Substitutions in a minibinder against a Kingdonia uniflora Bet v I/Major latex protein domain-containing protein

Target sequence: MGVITHTNELSCSVAPSRMFTAMFLDAPNLMPKLMPDTIKSVEILEGDGGAGSVVQINFSAGPFKYIKHRTDFIDKENFICKYSLIEGELLGDKFECISHEVKLEPTSHGGCIVKMKAHFHCKGDVKINEEEMKAGQEKGEKMQKVIEAYLIKHPEVYA

Starting binder: ESIFERILNMDEEEIMAAANEIDDDELIFAAFQFLRSTSYNSEGFDRFLDIFMEEIERRQEEQ

Folding the sequences together gives this model.
């Protein structure tokens, strides 16, 4: 049983407090509003949204019916969030879970650098090639860029 | 009918034309929906997403 770790960082022109709020603190309310044709509902199964919380996201379209995330750690002051995908068709027969660590580091010009680590906890002797890992990273980067674009277009949101 | 549902029935040239014609909010909205629905497994839809992302970036550079 192995753990494959990938790291990435990407610059963001939006203040870290706004970006952190969109990505982690208010995502359960924001994402269904932005994706009403693909997100059917968001259910809080355990907790209040902080550490230890479990959230189920149900989809009405796309390749997966649902996913469950557990929030492992949140530090709002330092913009650190750790969370795990613990259940869902995305895990397939390859992964026991996928844990993430994200930190937003403020820059001197008002934006931030989004630093990400992903830990893929593999079942058995699963092999993941570099092309698959790169494809997954690119999807995450695209999601970040679209969130950034939304916040740029709507400067009042989480201001 | 959402722009997302319209896009599912378009070819690449139609997508490029649509991206150029729609307003910023519709473009961003469609990109979010497309990201979620095509994540992980669809090379064709990845190209469509890239077209939308390129237009978003272009408009932001004009500001």

Every structure here, and every gain, loss or tie in binding, was computed rather than measured.

Step 1. R36K/Y40F changed the binder's Arg36, which lay against target Thr38 and Phe59, and Tyr40, which touched target Phe64 and Leu90. The pair was predicted to fall far short of the parent sequence, meaning the best design so far. No reliable binding pose emerged, so neither of these conservative substitutions could be singled out.

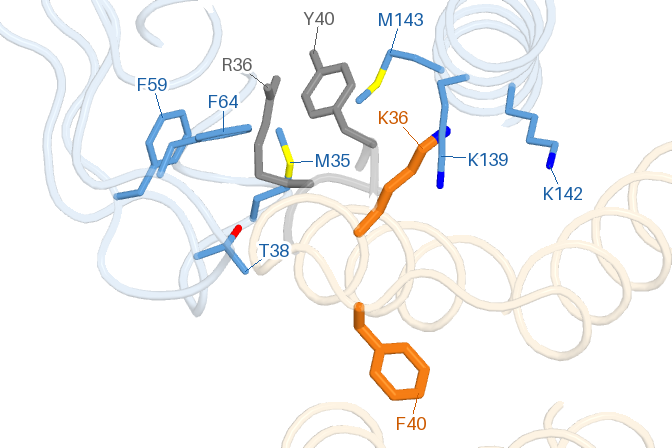
R36K/Y40F overlaid on the parent's pose near target Thr38, Phe59 and Phe64, with old side chains gray, new ones orange and target residues blue. Only one of the repeated predictions is pictured each time, with dashes for its possible hydrogen bonds; the description keeps to bonds found in a majority of the models.

Step 2. Q33D/L35Q replaced Gln33, which hydrogen-bonded to target Asp37 and Thr38, and Leu35, which contacted target Lys142, Met143 and Val146. According to the prediction, the variant bound far worse than the parent, and it could not be placed with confidence. Aspartate may have repelled Asp37, or glutamine may have been too polar for the leucine's surroundings.

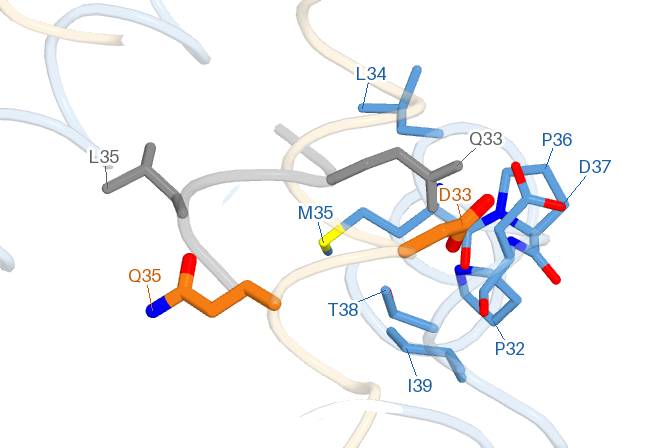
Q33D/L35Q overlaid on the parent's pose near target Met35, Asp37 and Thr38.

Step 3. F4L/E57P altered Phe4, which had no steady target contact, and Glu57, which formed a salt bridge with target Lys145. Predicted affinity was lower than the parent's, with no dependable pose. Proline removed the charge and probably strained the fourth helix, though F4L could also have disturbed the fold.

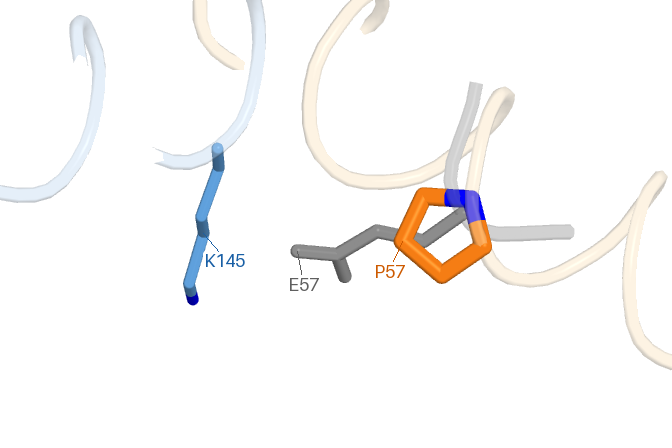
E57P overlaid on the parent's pose beside target Lys145.

Step 4. Y40G/Q60I changed the loop residue Tyr40, still against target Phe64 and Leu90, and Gln60, which rested on target Ala149. The computed verdict was improved binding, and this became the parent sequence. Ile60 reached both Ala149 and Ile152, plausibly a better match for that nonpolar patch. Gly40 made no steady contact, and Gln33 lost a hydrogen bond to target Thr38. The tyrosine was dispensable in this combination, but neither substitution was tested alone.

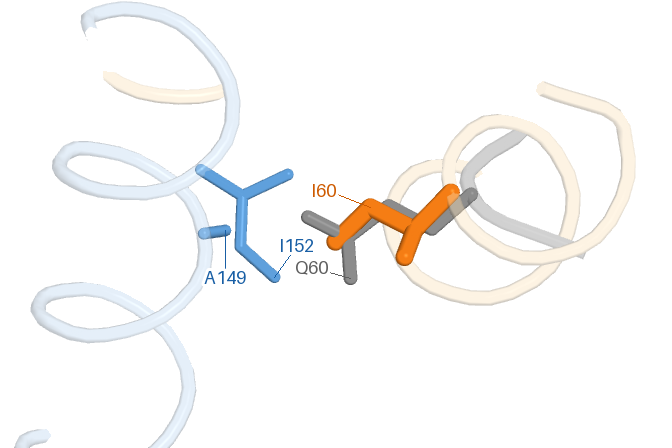
Q60I with target Ala149 and Ile152.

Step 5. Q33L replaced Gln33, which in the new parent touched target Met35 and hydrogen-bonded to target Asp37. It was predicted to underperform the parent by a wide margin, and its placement was uncertain. Leucine is similar in size, but its side chain cannot form hydrogen bonds, which suggested that this target loop needed the amide.

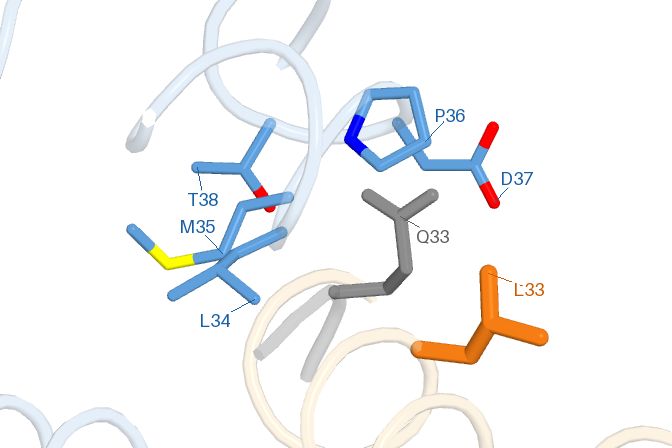
Q33L with target Met35, Asp37 and Thr38.

Step 6. F32L changed Phe32, which sat in the third helix against target Leu34, Met35, Met143, Val146 and Ile147. The model had this variant binding much worse than the parent, without a trustworthy pose. Branched leucine may have fitted poorly where the flat ring had been.

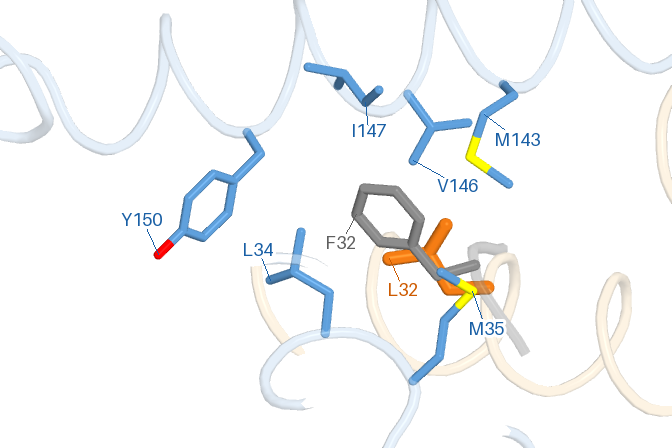
F32L overlaid on the parent's pose near target Leu34, Met35, Met143 and Val146.

Step 7. F32A cut the same ring, with its five hydrophobic partners, down to a methyl group. Predicted affinity was higher, and the substitution was kept. Ala32 touched only target Leu34 and Met35. Binder Ser39 gained target Pro63, and binder Glu57 and Ile60 packed against target Lys145, while contacts with target Val146 and Lys153 were lost. Perhaps alanine let the helix settle differently in a way leucine could not. Size alone did not explain the two results.

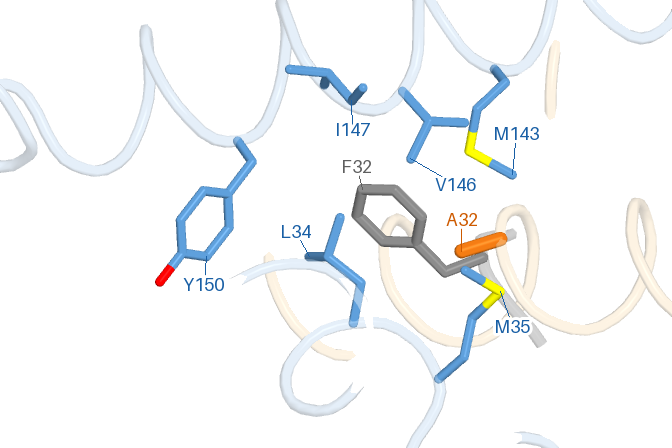
F32A with target Leu34, Met35, Met143 and Val146.

Step 8. I28S/I56R replaced Ile28, which lay on target Ala149 and Tyr150, and Ile56, which only grazed target Lys145, Val146 and Ala149. The computed verdict was sharply reduced binding, with no convincing pose. Serine may have given up useful hydrophobic packing, and arginine may have been repelled by Lys145.

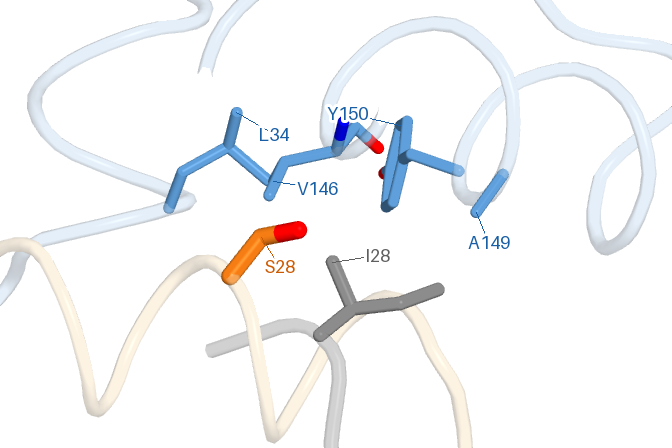
I28S overlaid on the parent's pose near target Ala149 and Tyr150.

Step 9. F29V/L35P changed Phe29, which contacted target Leu34 and Tyr150, and Leu35, now against target Lys139, Lys142 and Met143. The pair ranked far below the parent in the prediction, and no pose could be trusted. Proline likely distorted the third helix, although losing the aromatic ring could also have mattered.

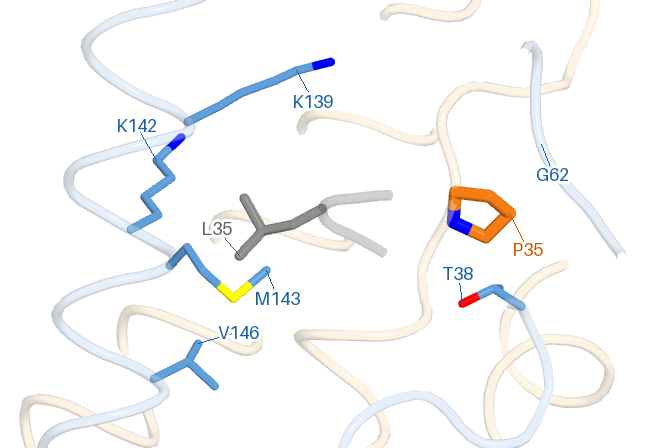
L35P overlaid on the parent's pose near target Lys139, Lys142 and Met143.

Step 10. L35R/S39Y replaced Leu35, with those same partners, and the loop residue Ser39, which touched target Pro63. The variant was predicted to bind far worse than the parent and had no well-defined placement. Arginine would have brought positive charge near two target lysines, and tyrosine may have crowded Pro63.

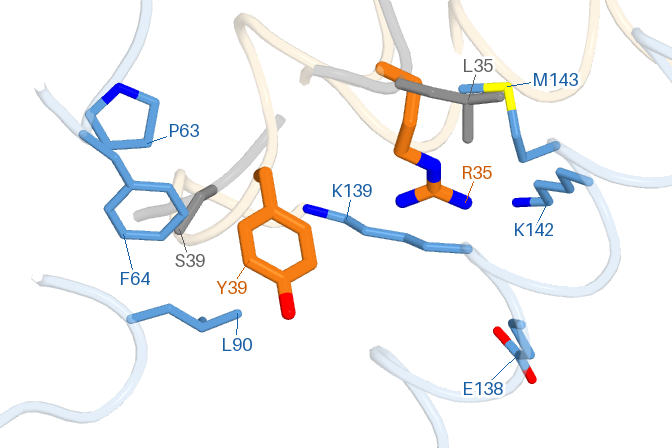
L35R/S39Y overlaid on the parent's pose near target Pro63, Lys139 and Lys142.

Step 11. L35V shortened the side chain facing target Lys139, Lys142 and Met143 by one carbon. Modelled affinity rose, making this the parent. Val35 kept all three partners, and the binder's terminal Gln63 gained packing and a hydrogen bond with target Lys153. Binder Ala32 lost target Met35, and the packing of Glu57 and Ile60 on target Lys145 disappeared. A compact nonpolar group seemed to suit the methionine and the lysines' hydrocarbon stems, consistent with the earlier glutamine, proline and arginine variants.

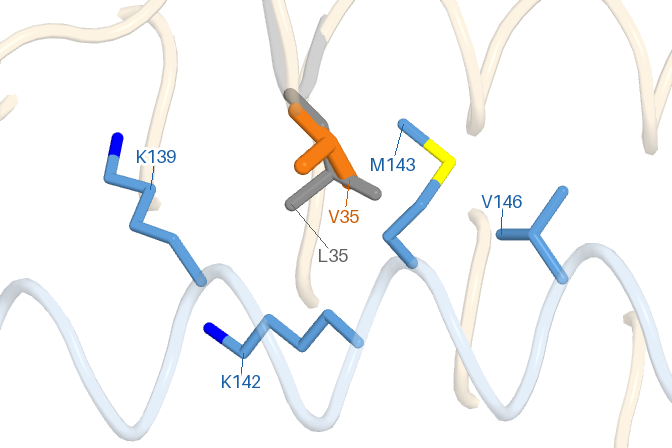
L35V with target Lys139, Lys142, Met143 and Val146.

Step 12. Q33R/I56V changed Gln33, which touched target Met35 and hydrogen-bonded to target Asp37 and Thr38, and Ile56, which brushed target Ala149. The computed verdict was greatly reduced binding. Arg33 formed a salt bridge with Asp37 but lost the glutamine's hydrogen bonds, including those to the backbone. Val56 remained peripheral, and despite some new packing elsewhere, binder Gln63 left target Lys153. A charge pair was probably a poor trade for those hydrogen bonds, though I56V may have contributed.

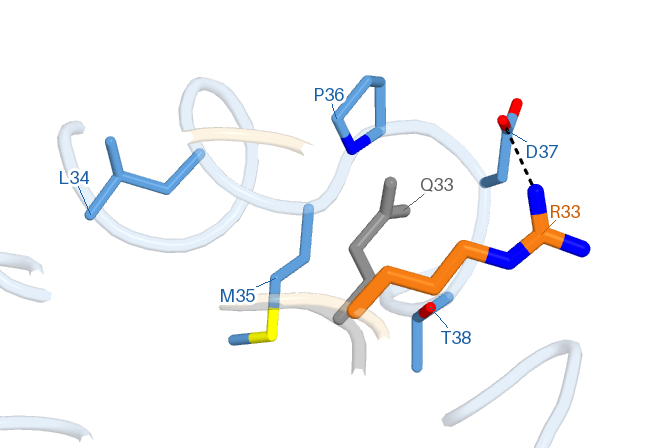
Q33R with target Met35, Asp37 and Thr38.

Step 13. R36V/S37E replaced Arg36, then against target Met35 and Phe59, and Ser37, which only skimmed target Thr38 and Pro63. The pair was predicted to outperform the parent and was carried forward. Val36 kept both partners and added target Thr38, while Glu37 hydrogen-bonded to that threonine and lay along target Ala61 and Gly62. Binder Ala32 gained target Met35 and Met143, and Gln33 recovered its hydrogen bond to target Thr38. A closer fit around the threonine was a plausible cause, with the credit belonging to the pair.

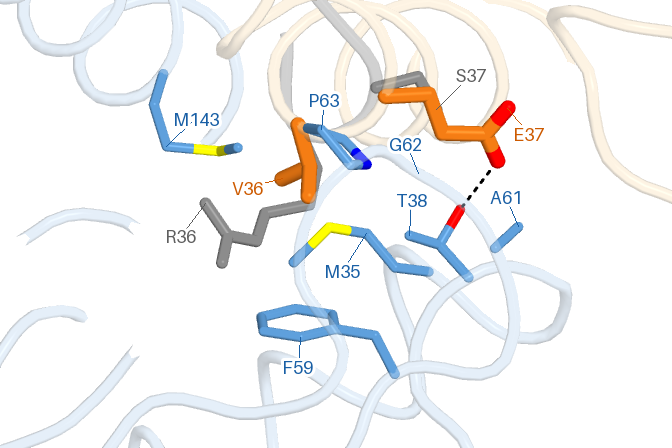
R36V/S37E with target Met35, Thr38, Phe59, Ala61 and Gly62.

Step 14. F48I changed Phe48, a residue in the fourth helix without steady target contact. According to the prediction, the variant bound about as well as the parent, which was retained. Ile48 also stayed off the interface, probably explaining the tie.

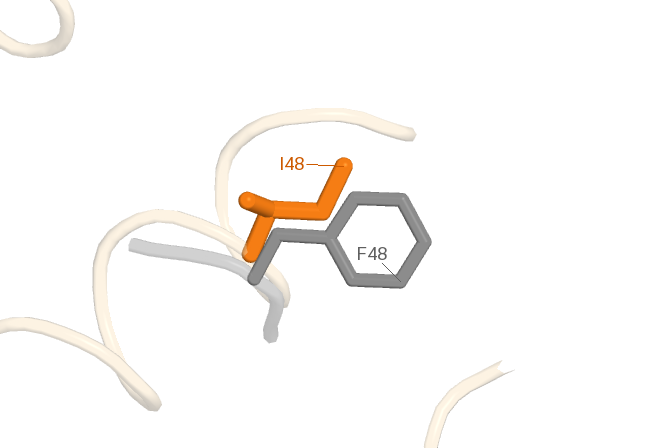
F48I, with no target residue close enough to be drawn.

Step 15. S42T added a methyl group to Ser42, a loop residue that grazed target Lys139. Predicted affinity was similar, so the parent stayed. Thr42 packed against Lys139 while binder Leu49 lost its contact with that lysine, and the two effects may have cancelled.

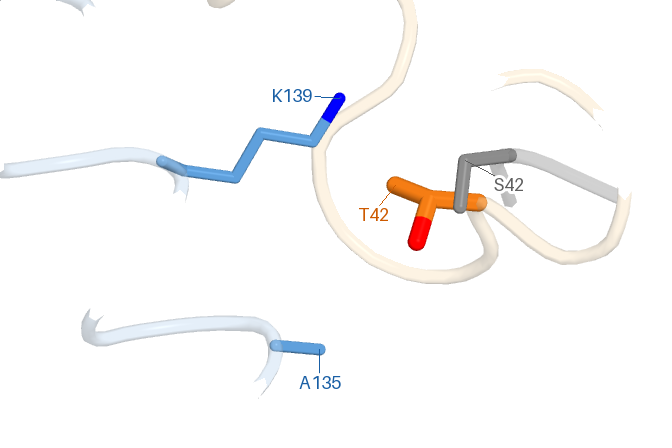
S42T with target Ala135 and Lys139.

Step 16. V36I enlarged Val36, which sat against target Met35, Thr38 and Phe59. The computed verdict was much weaker binding. Ile36 traded Phe59 for target Met143, and target Lys139 lost both its backbone hydrogen bond with binder Thr38 and its packing with binder Leu49. The extra carbon may have nudged the helix out of place. Long, flexible arginine had been accommodated here, so branched bulk seemed a likelier problem than length.

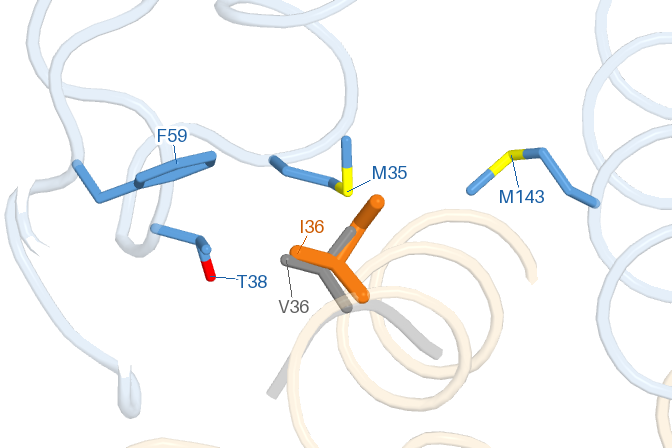
V36I with target Met35, Thr38, Phe59 and Met143.

The best design came from step 13 and carried F32A/L35V/R36V/S37E/Y40G/Q60I. It was predicted to bind far better than the start, with a confidently modelled interface.

Final binder: ESIFERILNMDEEEIMAAANEIDDDELIFAAAQFVVETSGNSEGFDRFLDIFMEEIERRIEEQ

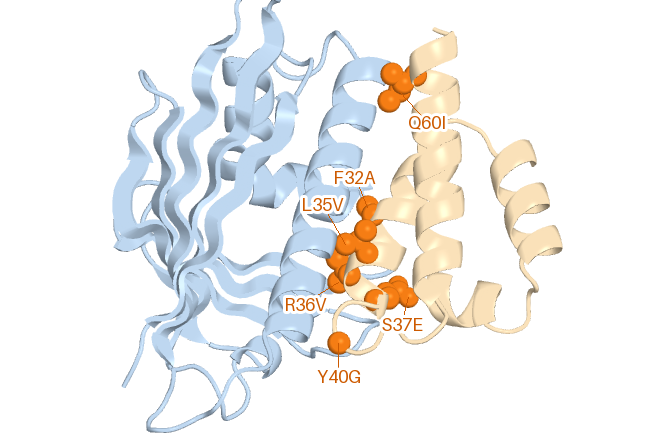
The final complex, with the target pale blue, the binder pale orange and the side chains that differ from the start as orange spheres.

The predictions favored compact nonpolar side chains along the binder's third helix: alanine at 32 against target Met35 and Met143, valine at 35 against target Lys139 and Met143, and valine at 36 against target Met35, Thr38 and Phe59. Beside them, the target's Asp37 and Thr38 were best served by hydrogen bonds from binder Gln33, with Glu37 also engaging the threonine.

Other contacts in the final model were not tested individually. Binder Ile28, Phe29, Met53 and Ile60 covered the hydrophobic surface formed by target Leu34, Val146, Ala149, Tyr150 and Ile152. Binder Asp24, Asp46 and Asp50 paired with target Lys153, Lys139 and Lys142, respectively, and binder Thr38 hydrogen-bonded to Lys139.

The predictions disfavored leucine at 32 or 33 and isoleucine at 36. On the weaker evidence of paired substitutions, they also argued against helical prolines, charge at 33, and polar or charged residues at 28, 35 or 56. Near-identical side chains could fare very differently, so the models favored matching shape over simply adding hydrophobic bulk.